# Side-chain swaps in a minibinder against hydrogenase

The target is a hydrogenase, possibly a single domain of it: MNKKVNSIINKYNGDKGQLVSILQDIQTEYHYLPKEALIQVSETMGIPASRVYDVATFFRAFSLEARGKHLINVCLGTACHVRGAARILEGIERDLAIKRGATTKDSKFTLETVNCMGCCAVGPAVKIDGEYFGHMSTDKVDSVLTKFE

The starting minibinder is: MSRILRQLFNLAARFFLAEDDDYFTEERIAREEREMDEYLRELAAEGAENPRVRRFFDALERMVERARARGDGSRAGLELLERMARRRPEFLQ

Structure prediction before any mutation:
């Protein structure tokens, strides 16, 4: 982390006016903004840590929490809920040993819920990395998840 | 994020982070305003209505609010932030 963050800062010649570019490159490298990286930016560039944090939080495109390699969205819209989406969600939670809103320990999956993905006719629906899996059932959860490395 | 939005965010962050009014001479303020106008002109040329443009101005309004609440930053920096934020109607309907 230390060497890579310094390399990014040096790419912009330590220019405080490029702070957003620096943070964006850090997020590209690590897929989020690690606290340790923000502290290193603060110390290396001479910017108070609170101000680095302020800049990082103004943009919704920056993530301050580690995210999984694959993002799972379970549709909990009214039509999908009637068709058993809650049981699908529970099955995924059991299979991955996490609750919705969390990321697996191996950083492979982040599990989230959404209210409607516009695919109610094929519910219950799960979306992983832009791919839709309709007519989901609890017995399909494991086979669907194993498609993603 | 587009290249122009990245540059606008960098510019806004520079205004937000400024702590010393000595940095903002009249000559430097004029330069910063020219740079702001150039990036905004380029943003307009890319085609207007974009959710990212809305999010940029939403973030900018939060930056202005935070800077006002702190009260410990550059007065010229805050004014430049406010001037940038006031450009919102040119891009959003």
């Amino acid at each position: 982390m230390n060497k890579k963050v310094n390399s990014i800062i040096n790419k912009y010649n330590g220019d405080k006016g490029q702070l957003v570019s620096i943070l964006q490159d850090i997020q590209t490298e690590y897929h989020y903004l690690p606290k340790e990286a923000l502290i290193q930016v603060s110390e290396t560039m001479g910017i108070p840590a609170s101000r680095v944090y302020d800049v990082a939080t103004f943009f919704r495109a920056f993530s301050l929490e580690a995210r999984g390699k694959h993002l799972i969205n379970v549709c909990l819209g009214t039509a999908c809920h009637v068709r058993g989406a809650a049981r699908i969600l529970e099955g995924i939670e059991r299979d991955l040993a996490i609750k919705r809103g969390a990321t697996t320990k191996d950083s492979k999956f982040t599990l989230e819920t959404v209210n409607c993905m516009g695919c109610c006719a094929v519910g219950p629906a799960v979306k992983i990395d832009g791919e839709y899996f309709g007519h989901m059932s609890t017995d399909k959860v494991d086979s669907v998840l194993t498609k993603f490395e | 994020m587009s290249r122009i939005l990245r540059q606008l965010f960098n510019l806004a962050a520079r205004f937000f982070l400024a702590e010393d009014d000595d940095y903002f001479t009249e000559e430097r303020i004029a330069r910063e305003e020219r740079e702001m106008d150039e990036y905004l002109r380029e943003l307009a040329a890319e085609g207007a209505e974009n959710p990212r443009v809305r999010r940029f101005f939403d973030a900018l309004e939060r930056m202005v609010e935070r800077a006002r609440a702190r009260g410990d930053g550059s007065r010229a920096g805050l004014e430049l932030l406010e001037r940038m934020a006031r450009r919102r109607p040119e891009f959003l309907q």

All structures and binding effects described here are predicted by computation, and none is measured in a laboratory.

## F9L and A13I

The first variant pairs F9L with A13I in the binder's first helix, and the computed verdict is detrimental. In the starting design, F9 rests against the target's V20 and F59, while A13 only grazes V20 and V55. With both swaps, the model finds no reliable placement for the binder, so there are no new contacts to read.

Isoleucine is bulkier than alanine and less comfortable in a helix, so it may crowd a tight spot, but this variant cannot separate its effect from that of L9. The starting design stays.

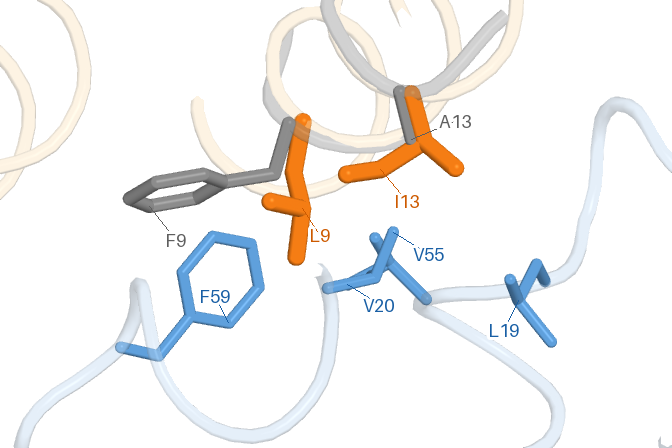
F9L and A13I laid onto the starting design's pose near target L19, V20, V55 and F59, with old side chains in gray, new ones in orange and target residues in blue. In every panel, a dashed line is a polar contact in that particular model; only those that persist from model to model count as bonds in the text.

## F16Y

We try F16Y, also in the first helix, and predicted binding rises. The binder's F16 lies against the target's D54, V55 and F58, with a backbone hydrogen bond to R51. Y16 keeps the packing on D54 and F58 and forms a hydrogen bond to D54, though the V55 contact and the backbone bond drop out. Nearby, the binder's R70 loses its salt bridge to target D54 and settles against R51.

Tyrosine plausibly suits this site because it offers a ring to the aromatic F58 and a hydroxyl to the acidic D54. Y16 is carried forward.

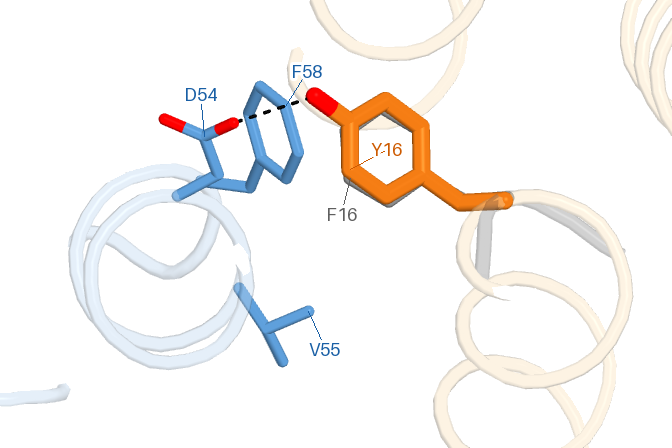
F16Y beside the target's D54, V55 and F58.

## E33L and R55D

According to the structural model, E33L and R55D together increase binding over the best design so far. Position 33, in the binder's second helix, makes no lasting contact with the target as either residue. In the third helix, R55 has none either, but D55 just reaches the target's R60. The binder's Y16 also regains the backbone hydrogen bond to target R51, and its R14 bonds to the backbone of target G17.

Replacing a positive charge with a negative one near an arginine could turn repulsion into attraction, while leucine might steady its own helix. Neither swap is tested alone, so the credit stays with the pair, and both are kept.

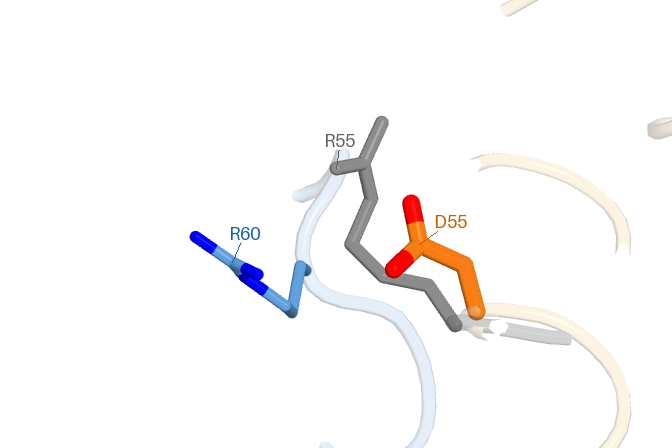
R55D near the target's R60.

## R6L

Our calculations indicate that R6L favors complex formation. In the best design so far, R6 in the first helix packs against the target's S21. L6 keeps that contact and adds the neighboring V20, which the binder's M1 stops touching.

The likely advantage is that leucine covers a nonpolar valine without bringing along a charge that needs water or a partner. L6 joins the design.

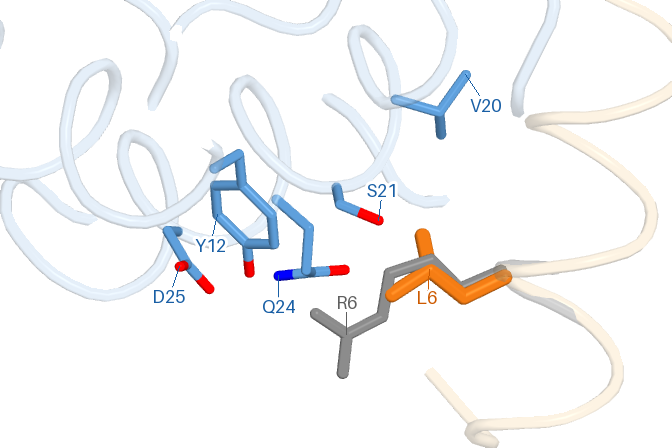
R6L among the target's Y12, V20, S21, Q24 and D25.

## F9A

Next comes F9A, and the predicted outcome is a gain of affinity. Despite losing the ring, the binder's position 9 still touches the target's V20 and F59. Elsewhere, binder A13 now packs against target V55, and binder D55 against target R60.

A smaller side chain may let the first helix sit more snugly on the target. The result also casts suspicion on I13 in the first variant, since the ring at position 9 is dispensable here, although L9 could itself have fitted poorly. A9 is carried forward.

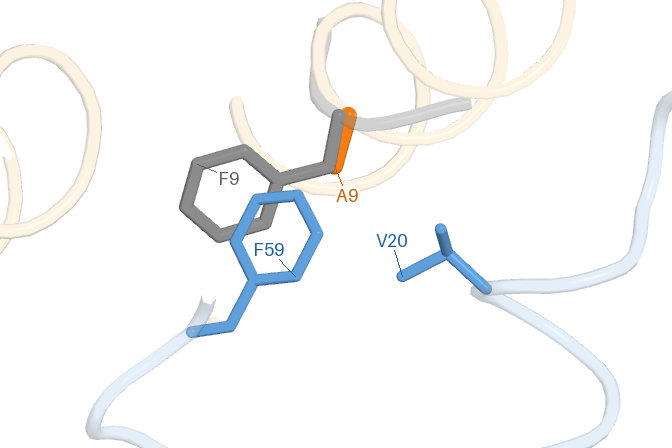
F9A facing the target's V20 and F59.

## A45R

After A45R, the binder likely binds as before. Position 45 lies in the second helix, and neither alanine nor the much longer arginine makes steady contact with the target. The added charge appears to have no partner there, and the design keeps A45.

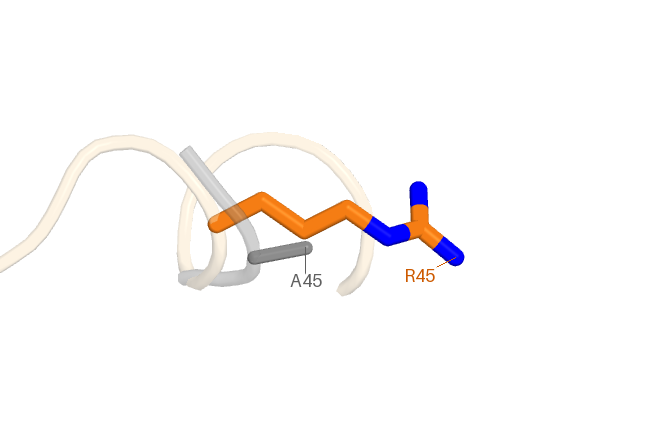
A45R, with no target residue close enough to be drawn.

## L6M

For the L6M variant, the computed verdict is inconsequential. Like leucine, methionine packs on the target's V20 and S21, and it also reaches Q24. Other contacts are traded: binder M63 picks up target F59, while binder M1 leaves target F62 and binder D55 leaves target R60.

Either nonpolar side chain seems able to cover V20, and the longer reach brings no net benefit. L6 stays.

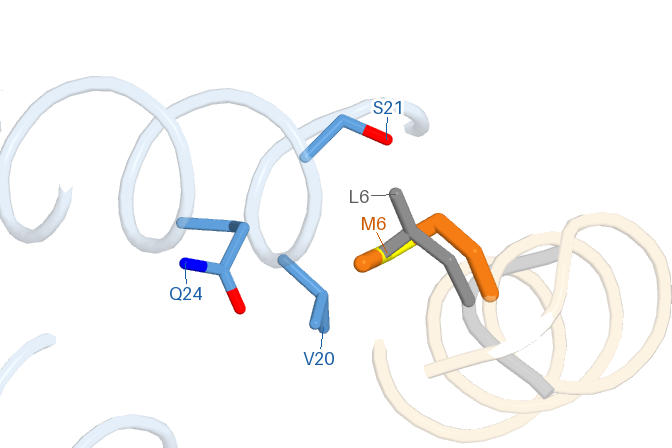
L6M beside the target's V20, S21 and Q24.

## P51E

We try P51E in the binder's third helix, and binding holds steady in the model. Exchanging proline for glutamate frees the backbone and adds a negative charge, but neither residue engages the target. The best design so far keeps its proline.

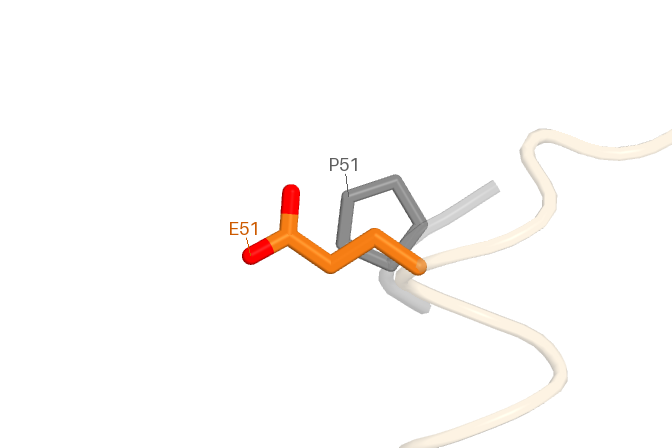
P51E, with no target residue near enough to show.

## L11M

According to the structural model, L11M leaves binding unaffected. Although position 11 belongs to the first helix, which supplies much of the interface, neither leucine nor methionine holds a contact with the target. Adjacent residues point in different directions around a helix, so being next to a contact position need not make a residue important. L11 remains.

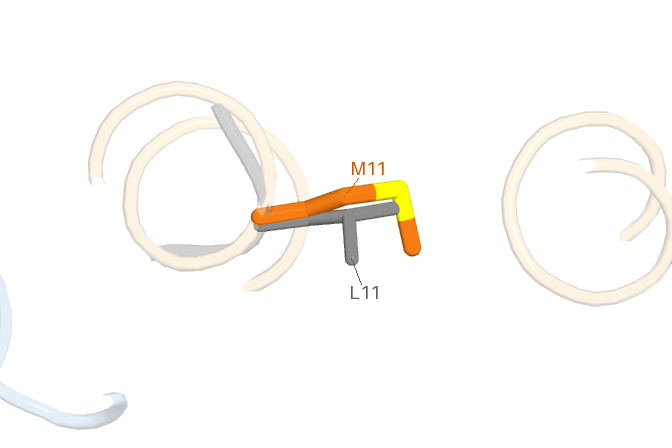
L11M, with no target residue within drawing range.

## R66V

Our calculations indicate that R66V is neutral toward complex formation. From the binder's third helix, R66 forms a salt bridge with the target's D54 and packs against F58. Valine gives up the salt bridge but still touches F58.

This suggests that the charge pair adds little overall, as often happens when water competes for both partners. Contact with F58 may be the more useful role, though no variant removes it here. The design retains R66.

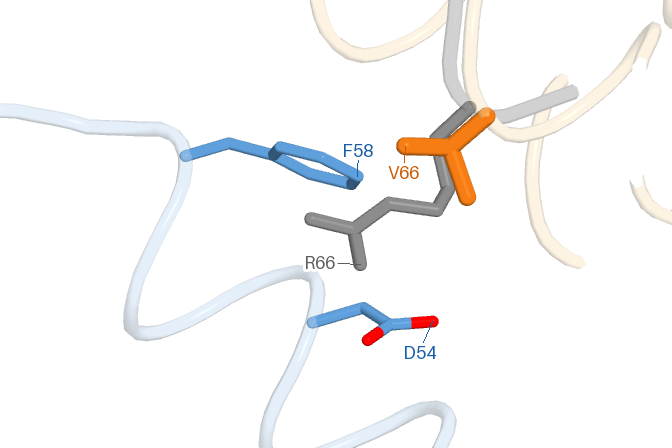
R66V next to the target's D54 and F58.

## N10Y

For N10Y, the predicted outcome is a large loss of affinity. In the first helix, N10 nestles against the target's G17, Q18 and V20. It hydrogen-bonds to Q18 and S21, and also to the backbone of V20 and S21. Tyrosine loses all these bonds and touches only V20.

The binder shifts as well. Its L6 leaves target V20 and S21 for Q24, and its A9 moves off V20 and onto F58 and F62.

Asparagine's compact amide can both donate and accept hydrogen bonds, which suits this spot where a target loop runs into a helix. A large ring probably cannot fit the same space or satisfy the same polar groups. N10 stays.

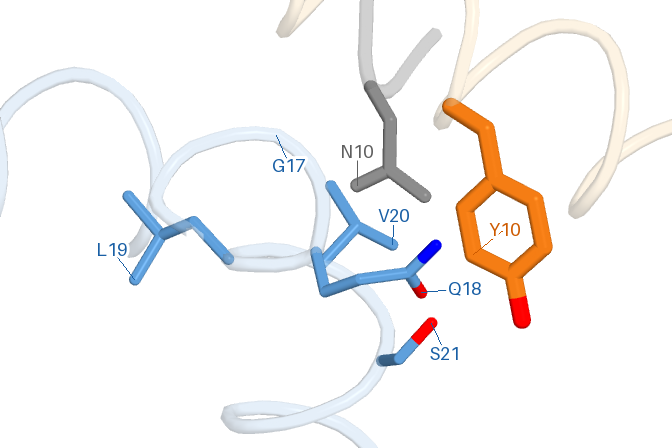
N10Y at the target's G17, Q18, L19, V20 and S21.

## E35R

After E35R, binding is expected to stay much the same. This swap reverses a charge in the binder's second helix, where neither side chain has a steady target contact. Charge seems to matter little at this position, and E35 is retained.

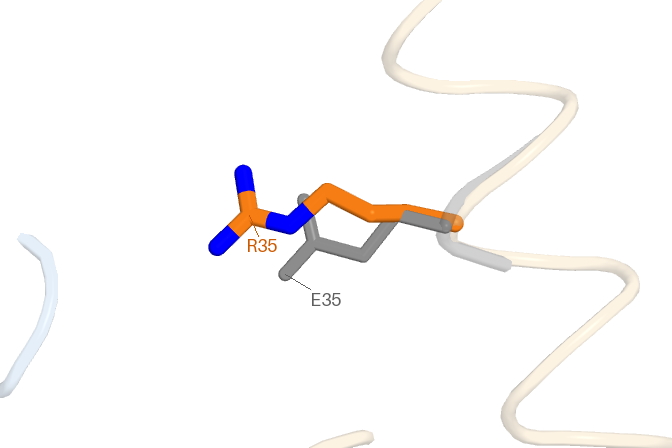
E35R, with no target residue close enough to appear.

## R52E

The computed verdict on the R52E variant is no real change. Like R55D, it makes a positive residue negative in the binder's third helix, but position 52 makes no lasting target contact before or after. Adding negative charge to this helix is apparently not enough in itself. R52 stays.

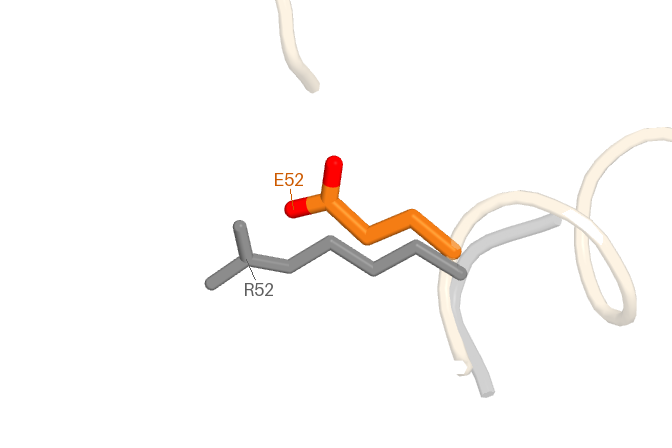
R52E, with no target residue nearby to draw.

## A76K

We try A76K in the binder's fourth helix, and predicted binding stays level. Neither residue engages the target. A hydrogen bond appears elsewhere, from binder R14 to the backbone of target G17, but it has no evident link to the swap and brings no overall gain. The design keeps A76.

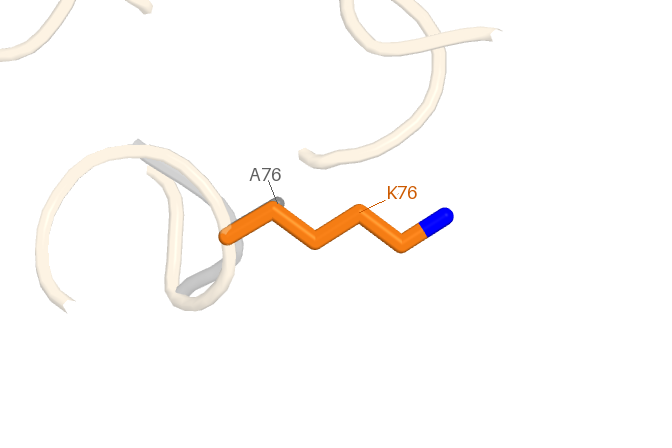
A76K, with no target residue near enough to include.

## E19T

According to the structural model, E19T makes little difference to binding. E19 sits in the loop after the binder's first helix. It forms a salt bridge with the target's R51 in the starting design, but only brushes that residue in the best design so far. Threonine loses even this contact, which was probably too marginal to matter. E19 remains.

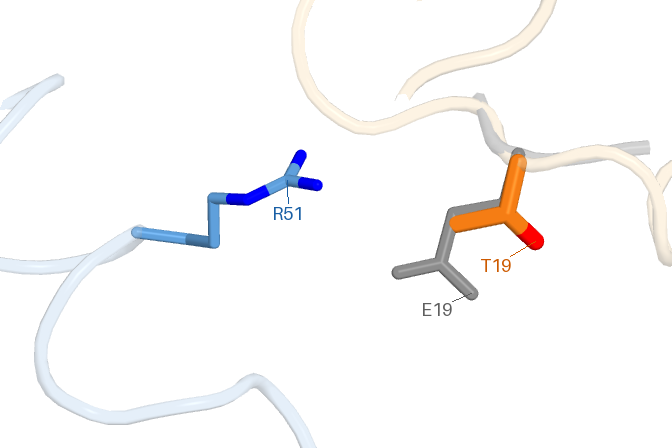
E19T near the target's R51.

## What this target wants from a binder

The best design overall carries R6L, F9A, F16Y, E33L and R55D, and is predicted to bind far better than the starting design.

Its sequence is: MSRILLQLANLAARFYLAEDDDYFTEERIARELREMDEYLRELAAEGAENPRVRDFFDALERMVERARARGDGSRAGLELLERMARRRPEFLQ

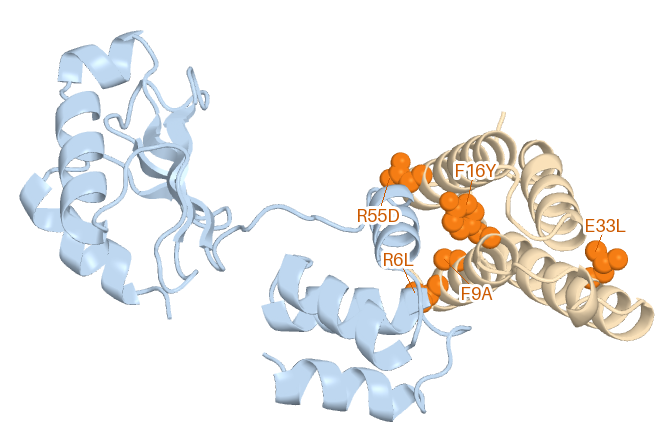
The whole final complex, with the target in pale blue, the binder in pale orange and the side chains that differ from the start as orange spheres.

The predictions favor an interface carried by the binder's first and third helices. In the first, they favor asparagine at position 10, hydrogen-bonded to the target's Q18, V20 and S21. Position 6 does well with leucine or methionine over target V20, and position 9 with a small alanine against target V20 and F59. At position 16, tyrosine is preferred to phenylalanine, probably because it serves both the target's F58 and D54.

In the third helix, the binder's F56, A59, R62, M63 and R66 cover the target's F58 and F59. Of these, only position 66 is tested, and valine does about as well as arginine. Aspartate at position 55, near target R60, is favored in combination with L33. Binder L17 and D72 contact target R51 in the final model, but their contributions are untested.

The predictions argue most strongly against tyrosine at binder position 10, and also against pairing L9 with I13. The single swaps at positions without steady target contact change little. The modelled target rewards a close fit and well-placed hydrogen bonds more than added bulk or distant charge.